Antibody variants against small, acid-soluble spore protein I

Target, small, acid-soluble spore protein I from Paenibacillaceae: MNLNLRQAIVQRVTDKTDEEIFEIIADSVDGEERVLPGLGVLFEIIWKNSGSDVQNQLVTTLREHLA

Starting antibody Fv: VH: QVQLVQSGAEVKKPGSSVKVSCKASGGTFDYYKIGWVRQAPGQGLEWVGSVKSASGETNYARKFQGRVTITADKSSNIAYMELTSLRFEDTAVYYCARMQLFYPDENDYLGRYYMAVWGQGTTVTVSS VL: QSALTQPPSASGSPGQSVTISCTGTYNDNGILISLSWYQQHAGKVPKLMIFEVSNRPSGVPDRFSGSKSGNTASLTVSGLQAEDEADYYCSSKLVRQGIYVFGGGTKLTVL

In silico complex, binder last:
């Protein structure tokens, strides 16, 4: 496989609208394991480009639903 | 090769309920959506709703909200659509479809759901 | 009210190309999300022909092609054959609702 995983996921969403990206994420949730790397790359991008207040909100939401 | 087999035709009176089943043969409902589409005589296709098999999350067309319940039983590979308070205009063929994530190419890790495999349809006739 | 508009009919002679349009009535971006095309012969179940605008599932002949420009998607059937006579439906997902909609359908007649 010649494509970098991160590059492949970015290419999938680069020219998409917010609405399209929303639906891509929504369809991936509860999907087969093949979608998990895609969600992971998207989360990584969001994390790296967010301030600490957003990062803390993400962690709080995660903690509250780990049961 | 997966095949969807639906329950047989139903004749119902107005005000009653119908529950249509859809069983996967040669496959499973794991990680799929099960969609329901109906077609009245001489008319086009109309979305009813769907369920995500993994979570039980449902989405119903506004027209059916409050009258439809869609479920999936992963252990038996059977999905159900129940429609209540039947009216004459609910007379239609009801199709189930196993919706699968499709990927444009082998290097894509984000897919979209499409209705790839369809059941044979169940005719529901509402008459007095 | 249908969010997707298709012409009610289309026709062509064997060997010709026919294009069927599907136009979203919403003006916001993304109205044609998960855009797909289904073929239905009389008395038969629908069959997925095109997914994600232009992709063919395995087993669908390459004479079926799809495209999109703005709010309008097109299904083109080239090299028209008698067995292509069927109803064709476009379908799209409504943004943030998780609900699908179908166009009204186009009856394709092979002359």
């Amino acid at each position: 496989m010649n494509l970098n995983l991160r590059q492949a996921i970015v290419q999938r969403v680069t020219d998409k609208t917010d609405e399209e990206i929303f639906e891509i994420i929504a369809d991936s949730v509860d999907g087969e394991e093949r979608v998990l790397p895609g969600l992971g790359v998207l989360f990584e991008i969001i994390w790296k480009n967010s301030g600490s207040d957003v990062q803390n909100q993400l962690v709080t939401t995660l903690r509250e639903h780990l049961a | 090769q997966v095949q969807l087999v639906q329950s047989g035709a139903e004749v119902k009176k107005p005000g009653s309920s119908v529950k249509v089943s859809c069983k996967a043969s040669g496959g499973t409902f794991d990680y799929y959506k099960i969609g329901w589409v109906r077609q009245a005589p001489g008319q086009g296709l109309e979305w009813v709703g769907s369920v995500k098999s993994a979570s039980g999350e449902t989405n119903y067309a506004r027209k059916f909200q409050g009258r439809v319940t869609i479920t999936a039983d992963k252990s038996s590979n059977i999905a159900y659509m129940e429609l209540t308070s039947l009216r004459f205009e609910d007379t239609a063929v009801y199709y189930c479809a196993r919706m699968q994530l499709f990927y444009p190419d082998e290097n894509d890790y984000l897919g979209r759901y499409y209705m790839a495999v369809w059941g044979q349809g169940t005719t529901v006739t509402v008459s007095s | 009210q249908s969010a997707l508009t298709q012409p009610p009919s289309a026709s062509g002679s064997p060997g010709q190309s026919v294009t069927i349009s599907c136009t979203g009535t919403y003006n916001d971006n993304g109205i044609l999300i998960s855009l797909s095309w289904y073929q239905q012969h009389a008395g038969k179940v629908p069959k997925l022909m095109i997914f994600e605008v232009s992709n063919r599932p395995s087993g669908v002949p390459d004479r079926f092609s799809g495209s999109k420009s703005g709010n309008t998607a097109s299904l083109t059937v080239s090299g028209l054959q008698a067995e292509d006579e069927a109803d064709y439906y476009c379908s799209s997902k409504l943004v943030r609702q998780g609900i699908y909609v179908f166009g009204g359908g186009t009856k394709l007649t092979v002359l």

The site was largely helical, with a hydrophobic patch (Leu5, Ile9, Ile24, Val35) beside Arg12 and Arg34, and an acidic stretch from Glu19 to Glu32. Antibody residues are marked HC (heavy chain) or LC (light chain), and unmarked residues are the target's. Numbering runs sequentially along each chain. All structures here were computed, so every binding effect is a prediction, not a measurement. Each mutant was built on the best design so far, the incumbent, and compared with it.

1. HC Tyr103→Glu + HC Tyr109→Trp + LC Glu52→Lys + LC Leu94→Met. HC Tyr103 had hydrogen-bonded to Glu32 and rested on Arg34 and Val35, while HC Tyr109 lay against Leu5, Ile9 and Arg34. The LC pair only grazed the target. Predicted affinity came out far behind, with no reliable pose. A carboxylate beside Glu32 may have been repelled, though any of the four could be responsible.

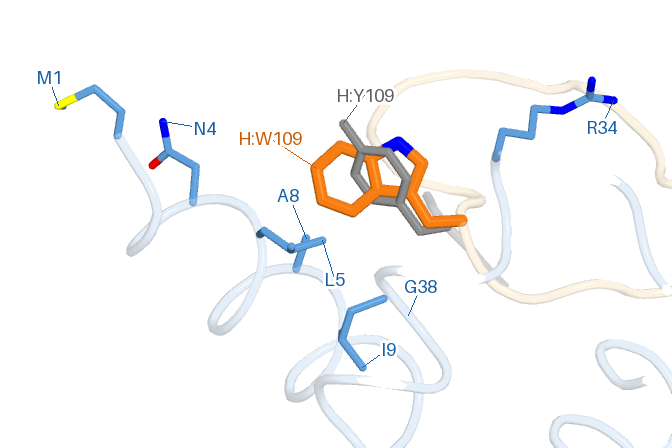
HC Tyr109→Trp near Leu5, Ile9 and Arg34, with the old side chain gray, the new one orange and target residues blue. These views use one predicted model apiece and draw its polar contacts as dashes; the text follows the consensus of the predictions, so the two can differ.

2. HC Asp105→Lys. The aspartate had hydrogen-bonded to Arg34 through its backbone. This mutant was predicted to bind about as tightly as the incumbent and was not kept. The lysine merely brushed Gln11 and Arg34, suggesting that neither the charge nor that bond mattered much.

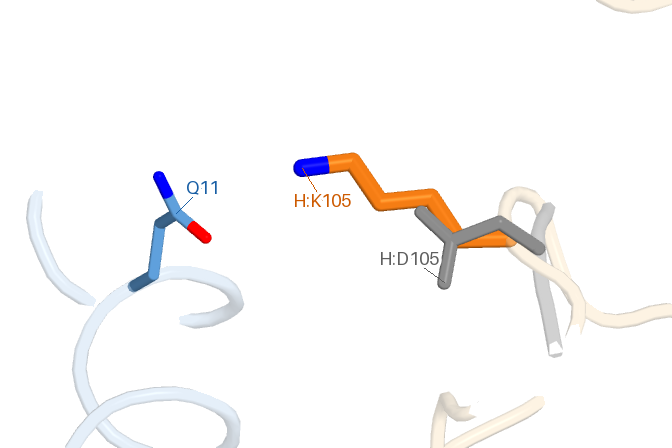
HC Asp105→Lys with Gln11.

3. HC Tyr109→Gly + HC Gly111→Pro + LC Asn29→Asp + LC Ile33→Val. HC Tyr109 had covered Leu5, Ile9 and Arg34, and HC Gly111 skimmed Arg12 and Asp27. LC Ile33 met Glu20 and Glu23, while LC Asn29 had no lasting contact. The set was expected to lower affinity, and no dependable pose emerged. Removing a ring while constraining the backbone nearby could have disrupted HC CDR3.

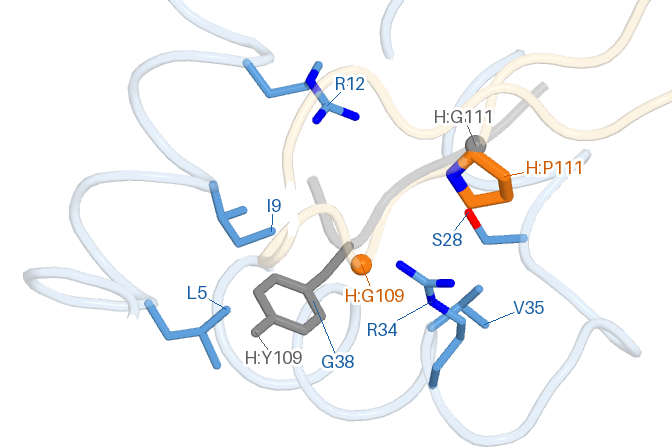
HC Tyr109→Gly + HC Gly111→Pro near Leu5, Ile9, Arg12 and Arg34.

4. LC Lys93→Arg. The lysine had formed salt bridges with Glu23 and Asp27. The mutant bound more tightly in the model and became the incumbent. Arginine kept both bridges, although HC Ser55 lost its hydrogen bond to Asp30. The contacts alone did not explain the gain, but the broad guanidinium group may suit two neighboring carboxylates better.

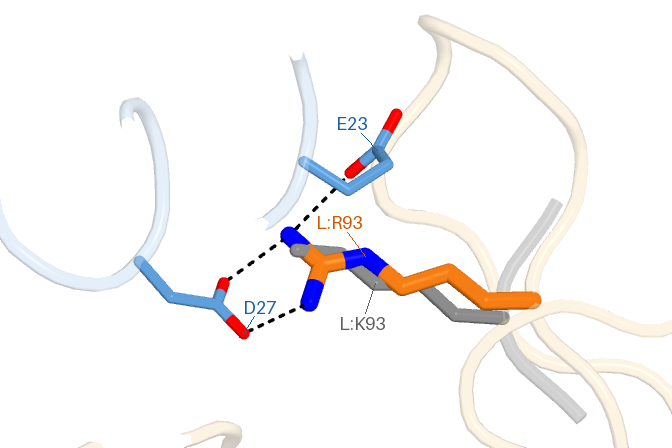
LC Lys93→Arg with Glu23 and Asp27.

5. HC Tyr31→Ser + HC Asp108→Gln + HC Gly111→His + LC Leu94→Tyr. HC Tyr31 had leaned on Gly31 and Glu32, and HC Asp108 had a salt bridge to Arg12 and a backbone bond to Arg34. HC Gly111 and LC Leu94 made only glancing contacts. Honestly, the prediction looked like a step backward. The histidine gained hydrogen bonds with Asp27 and Ser28, but the glutamine lost both of the aspartate's bonds. The HC Lys33 bridge to Asp27 and the HC Tyr103 contacts with Glu32 also vanished, so the losses probably outweighed the gains.

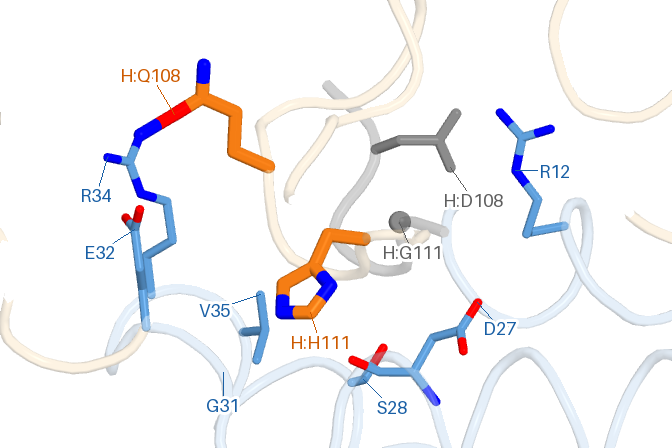
HC Gly111→His + HC Asp108→Gln near Arg12, Asp27, Ser28 and Arg34.

6. HC Tyr31→His + HC Lys52→Leu + HC Leu101→Lys + HC Asp108→Gln. HC Lys52 had hydrogen-bonded to the backbone of Ala26 and Val29. HC Tyr31 and HC Asp108 sat as before, and HC Leu101 lightly touched the Asp27 to Val35 stretch. As modeled, the set impaired binding severely and left the pose uncertain. Leucine's side chain cannot donate the lysine's hydrogen bonds, which was one plausible cause.

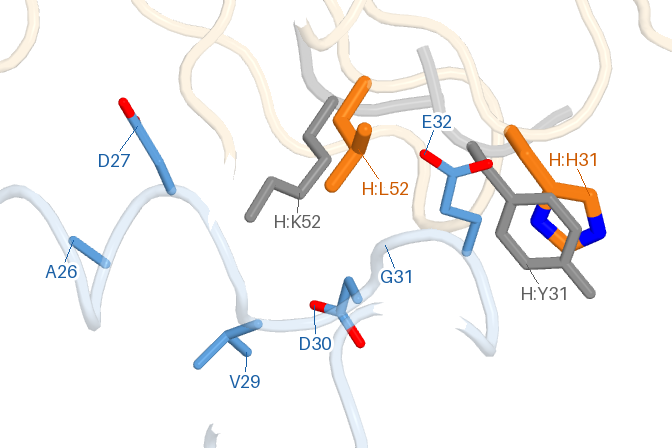
HC Lys52→Leu + HC Tyr31→His near Ala26, Val29, Asp30 and Glu32.

7. LC Leu94→Ile. The leucine had just reached Glu23. Predicted affinity came out even, and the incumbent stayed. Isoleucine made the same faint contact, as one might expect at the rim of an interface.

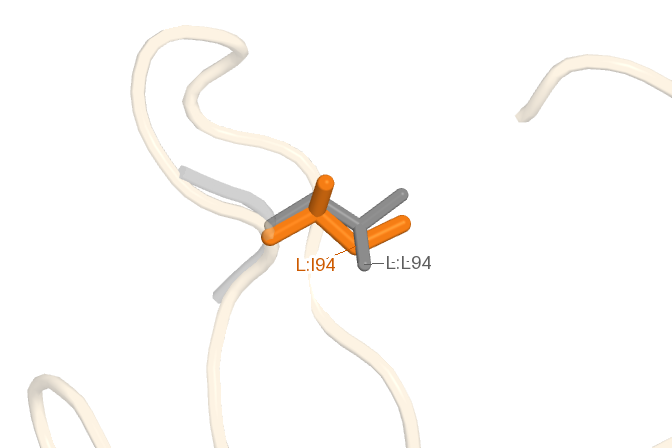
LC Leu94→Ile, with no target residue close enough to draw.

8. LC Leu35→Val. The leucine had no consistent partner on the target. The mutant was predicted to bind about as tightly and was set aside. Valine also stayed clear of the target, and a new contact between HC Arg112 and Glu23 brought no evident benefit.

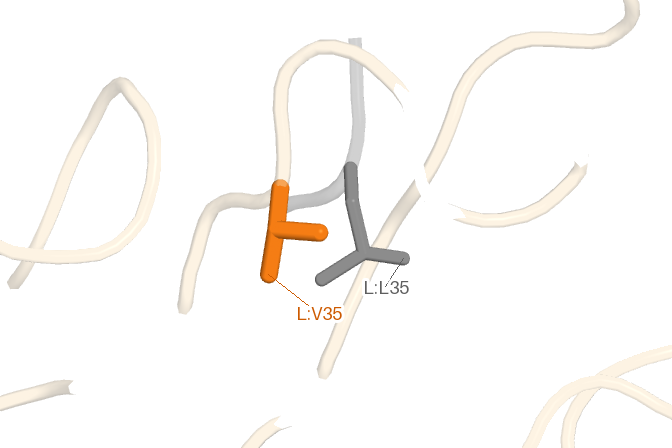
LC Leu35→Val, with no target residue within drawing range.

9. HC Lys33→Asn + HC Tyr113→Asn + LC Ser34→Lys + LC Val95→Asn. Asp27 had been salt-bridged by HC Lys33 and flanked by HC Tyr113. LC Val95 touched Glu19, and LC Ser34 had no regular contact. The set was expected to raise affinity, and all four were carried forward. HC Asn33 let go of Asp27, but LC Lys34 bridged to it while lying against Glu23, and HC Asn113 bonded to it through its backbone. Elsewhere, HC Arg98 paired with Glu32 as HC Tyr103 left it, and HC Gly111 gained a backbone bond to Arg12. Better placement of positive charge may have helped, though no replacement was tested alone.

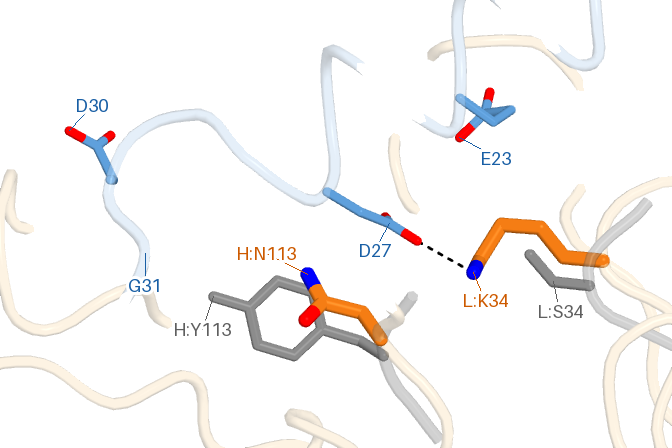
HC Tyr113→Asn + LC Ser34→Lys near Glu23 and Asp27.

10. HC Asp108→Gln + HC Leu110→Val + HC Gly111→Thr + HC Arg112→Trp. HC Leu110 had nestled among Ile9, Arg12, Ile24, Gly38, Leu39 and Leu42. HC Gly111 made backbone bonds to Arg12 and Ser28, HC Asp108 made one to Arg34, and HC Arg112 lay against Arg12. The mutant bound far more loosely in the model, without a trustworthy pose. Valine may have underfilled the pocket, and threonine may have crowded the glycine's close approach.

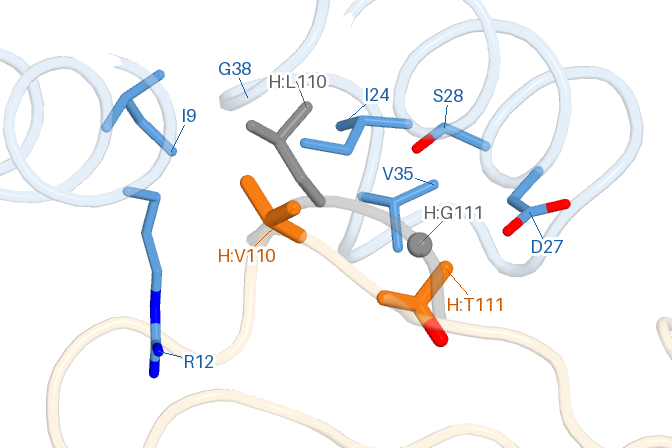
HC Leu110→Val + HC Gly111→Thr near Ile9, Arg12, Ile24 and Ser28.

11. HC Tyr31→Asn + HC Arg98→His + HC Asp108→Tyr + LC Ile33→Val. The old residues had touched, respectively, Gly31, Glu32 (by salt bridge), Arg34 (by backbone bond), and Glu19 with Glu23. The prediction looked like an improvement, making this the incumbent. HC Tyr108 spread over Asn4, Leu5 and Ala8, as HC Tyr109 left Leu5. HC Asn31 and HC Asp30 hydrogen-bonded to the backbone of Gly31 and Glu33, respectively. Together these gains plausibly repaid the lost salt bridge and the lighter touch of LC Val33.

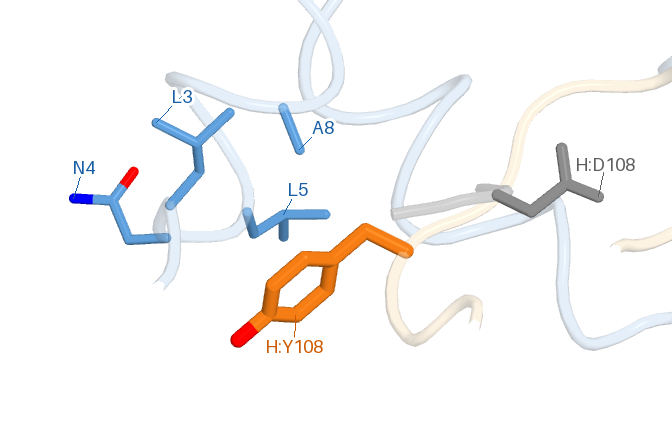
HC Asp108→Tyr near Asn4, Leu5 and Ala8, with the old binder laid onto the new pose.

12. HC Asn33→Pro + HC Tyr108→Phe + HC Leu110→Ile + HC Gly111→Thr. HC Asn33 had grazed Asp30, HC Tyr108 covered Asn4, Leu5 and Ala8, and HC Leu110 and HC Gly111 held the pocket and Arg12. The modeled effect was a large loss of binding, with no credible pose. Two adjacent beta-branched residues might have distorted the loop, although the proline was also a suspect.

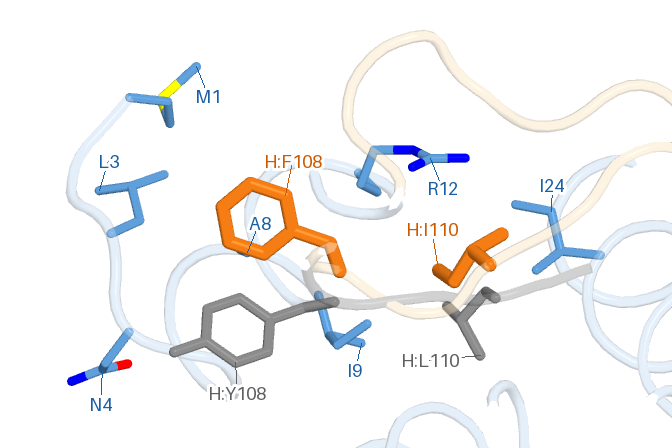
HC Leu110→Ile + HC Tyr108→Phe near Asn4, Ala8, Ile9, Arg12 and Ile24.

13. HC Asp30→Glu + HC Ser55→Glu + HC Tyr109→Phe + HC Leu110→Ile. HC Asp30 had bonded to the Glu33 backbone and HC Ser55 to Asp30. HC Tyr109 rested on Arg34 and Val35, and HC Leu110 filled the pocket. Predicted affinity fell far behind. Phenylalanine kept its contacts, but both glutamates lost their predecessors' hydrogen bonds. Isoleucine reached only Ile9, Ile24 and Leu42, and the backbone bonds from HC positions 110 and 111 to Arg12 disappeared, though HC Tyr108 gained one. Poorer pocket fit and added acid near an acidic surface probably both hurt.

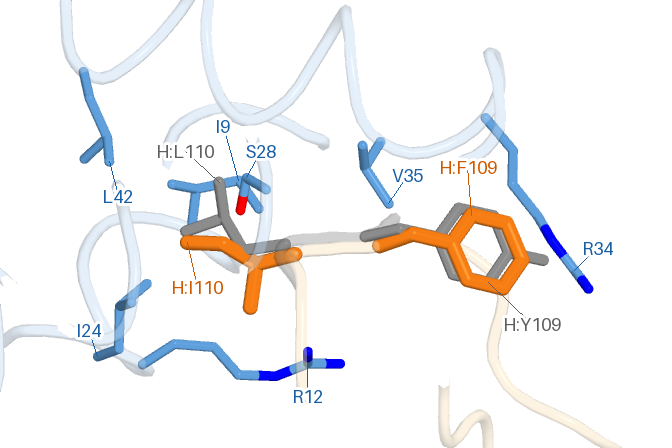
HC Leu110→Ile + HC Tyr109→Phe near Ile9, Ile24, Arg34, Val35 and Leu42.

14. HC Asn33→Leu + HC Ala54→Ser + HC Tyr108→Phe + LC Arg96→Ala. HC Asn33 had brushed Asp30, HC Ala54 sat against it, and HC Tyr108 covered Asn4, Leu5 and Ala8. LC Arg96 bridged to Glu19 and lay on Phe22. The mutant was predicted to bind much less tightly. Only the phenylalanine retained its contacts, and HC Ser55 also lost its bond to Asp30. Losing the arginine and loosening the hold on Asp30 were the likeliest causes.

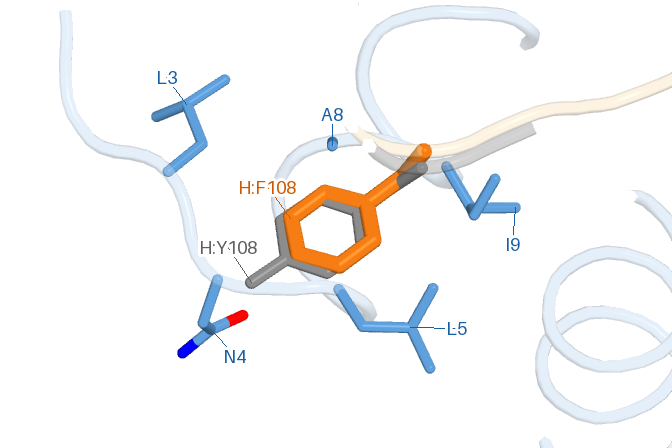
HC Tyr108→Phe near Asn4, Leu5 and Ala8.

15. HC Asn113→Arg. The asparagine had pressed against Asp27 and bonded to it through its backbone. The replacement was expected to lower affinity sharply. Arginine added hydrogen bonds to the backbone of Asp27 and Asp30, but the pose shifted and HC Asp30 lost its contacts with Glu32 and Glu33. Tyrosine had been accommodated here earlier, so size alone seemed a weak explanation. The arginine's new bonds may have pulled the interface out of register.

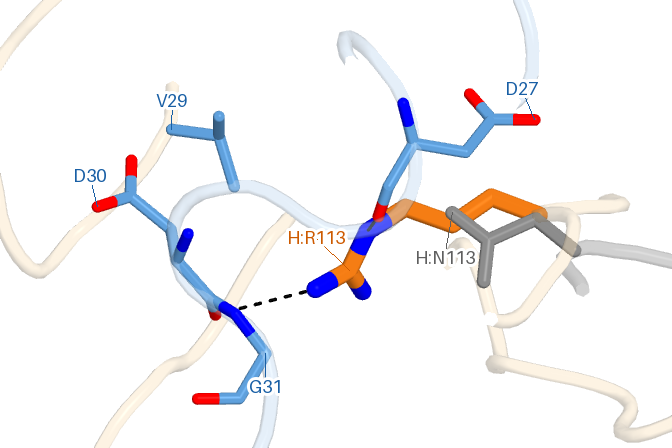
HC Asn113→Arg near Asp27, Val29, Asp30 and Gly31.

The overall best was mutant 11, which also carried the replacements from mutants 4 and 9. It was predicted to bind far better than the start, with a confidently modeled interface.

Final Fv: VH: QVQLVQSGAEVKKPGSSVKVSCKASGGTFDNYNIGWVRQAPGQGLEWVGSVKSASGETNYARKFQGRVTITADKSSNIAYMELTSLRFEDTAVYYCAHMQLFYPDENYYLGRNYMAVWGQGTTVTVSS VL: QSALTQPPSASGSPGQSVTISCTGTYNDNGILVKLSWYQQHAGKVPKLMIFEVSNRPSGVPDRFSGSKSGNTASLTVSGLQAEDEADYYCSSRLNRQGIYVFGGGTKLTVL

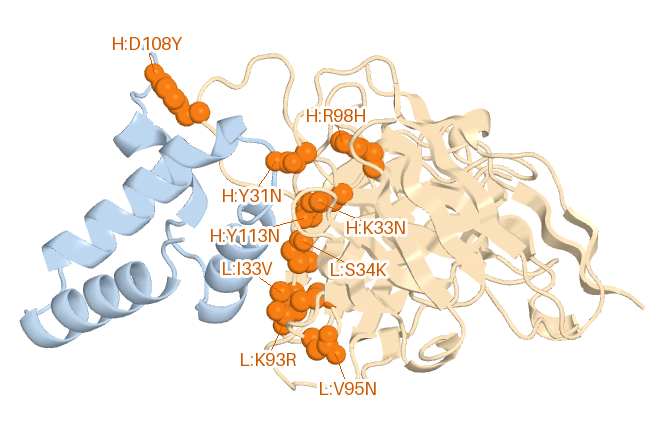
The final complex, with the target pale blue, the binder pale orange and side chains that differ from the start as orange spheres.

For this target, the predictions favored an HC CDR3 with leucine at 110 in the pocket lined by Ile9, Ile24 and Leu42, glycine at 111 against Arg12 and Ser28, and aromatic rings at 108 and 109 over Leu5 and Val35. Along the acidic helix they favored positive side chains, namely LC Arg93, LC Lys34 and LC Arg96, facing Glu19, Glu23 and Asp27. The following loop suited hydrogen-bond donors such as HC Asn31, HC Lys52 and HC Ser55. Only LC Arg93 was shown to help on its own, so the other preferences are inferences from grouped replacements and modeled contacts.

The predictions argued against beta-branched residues at HC 110, replacing HC Gly111, adding acid near Asp30 or Glu32, and arginine at HC 113, even with Asp27 next door. The single replacements at HC 105, LC 35 and LC 94 made little predicted difference.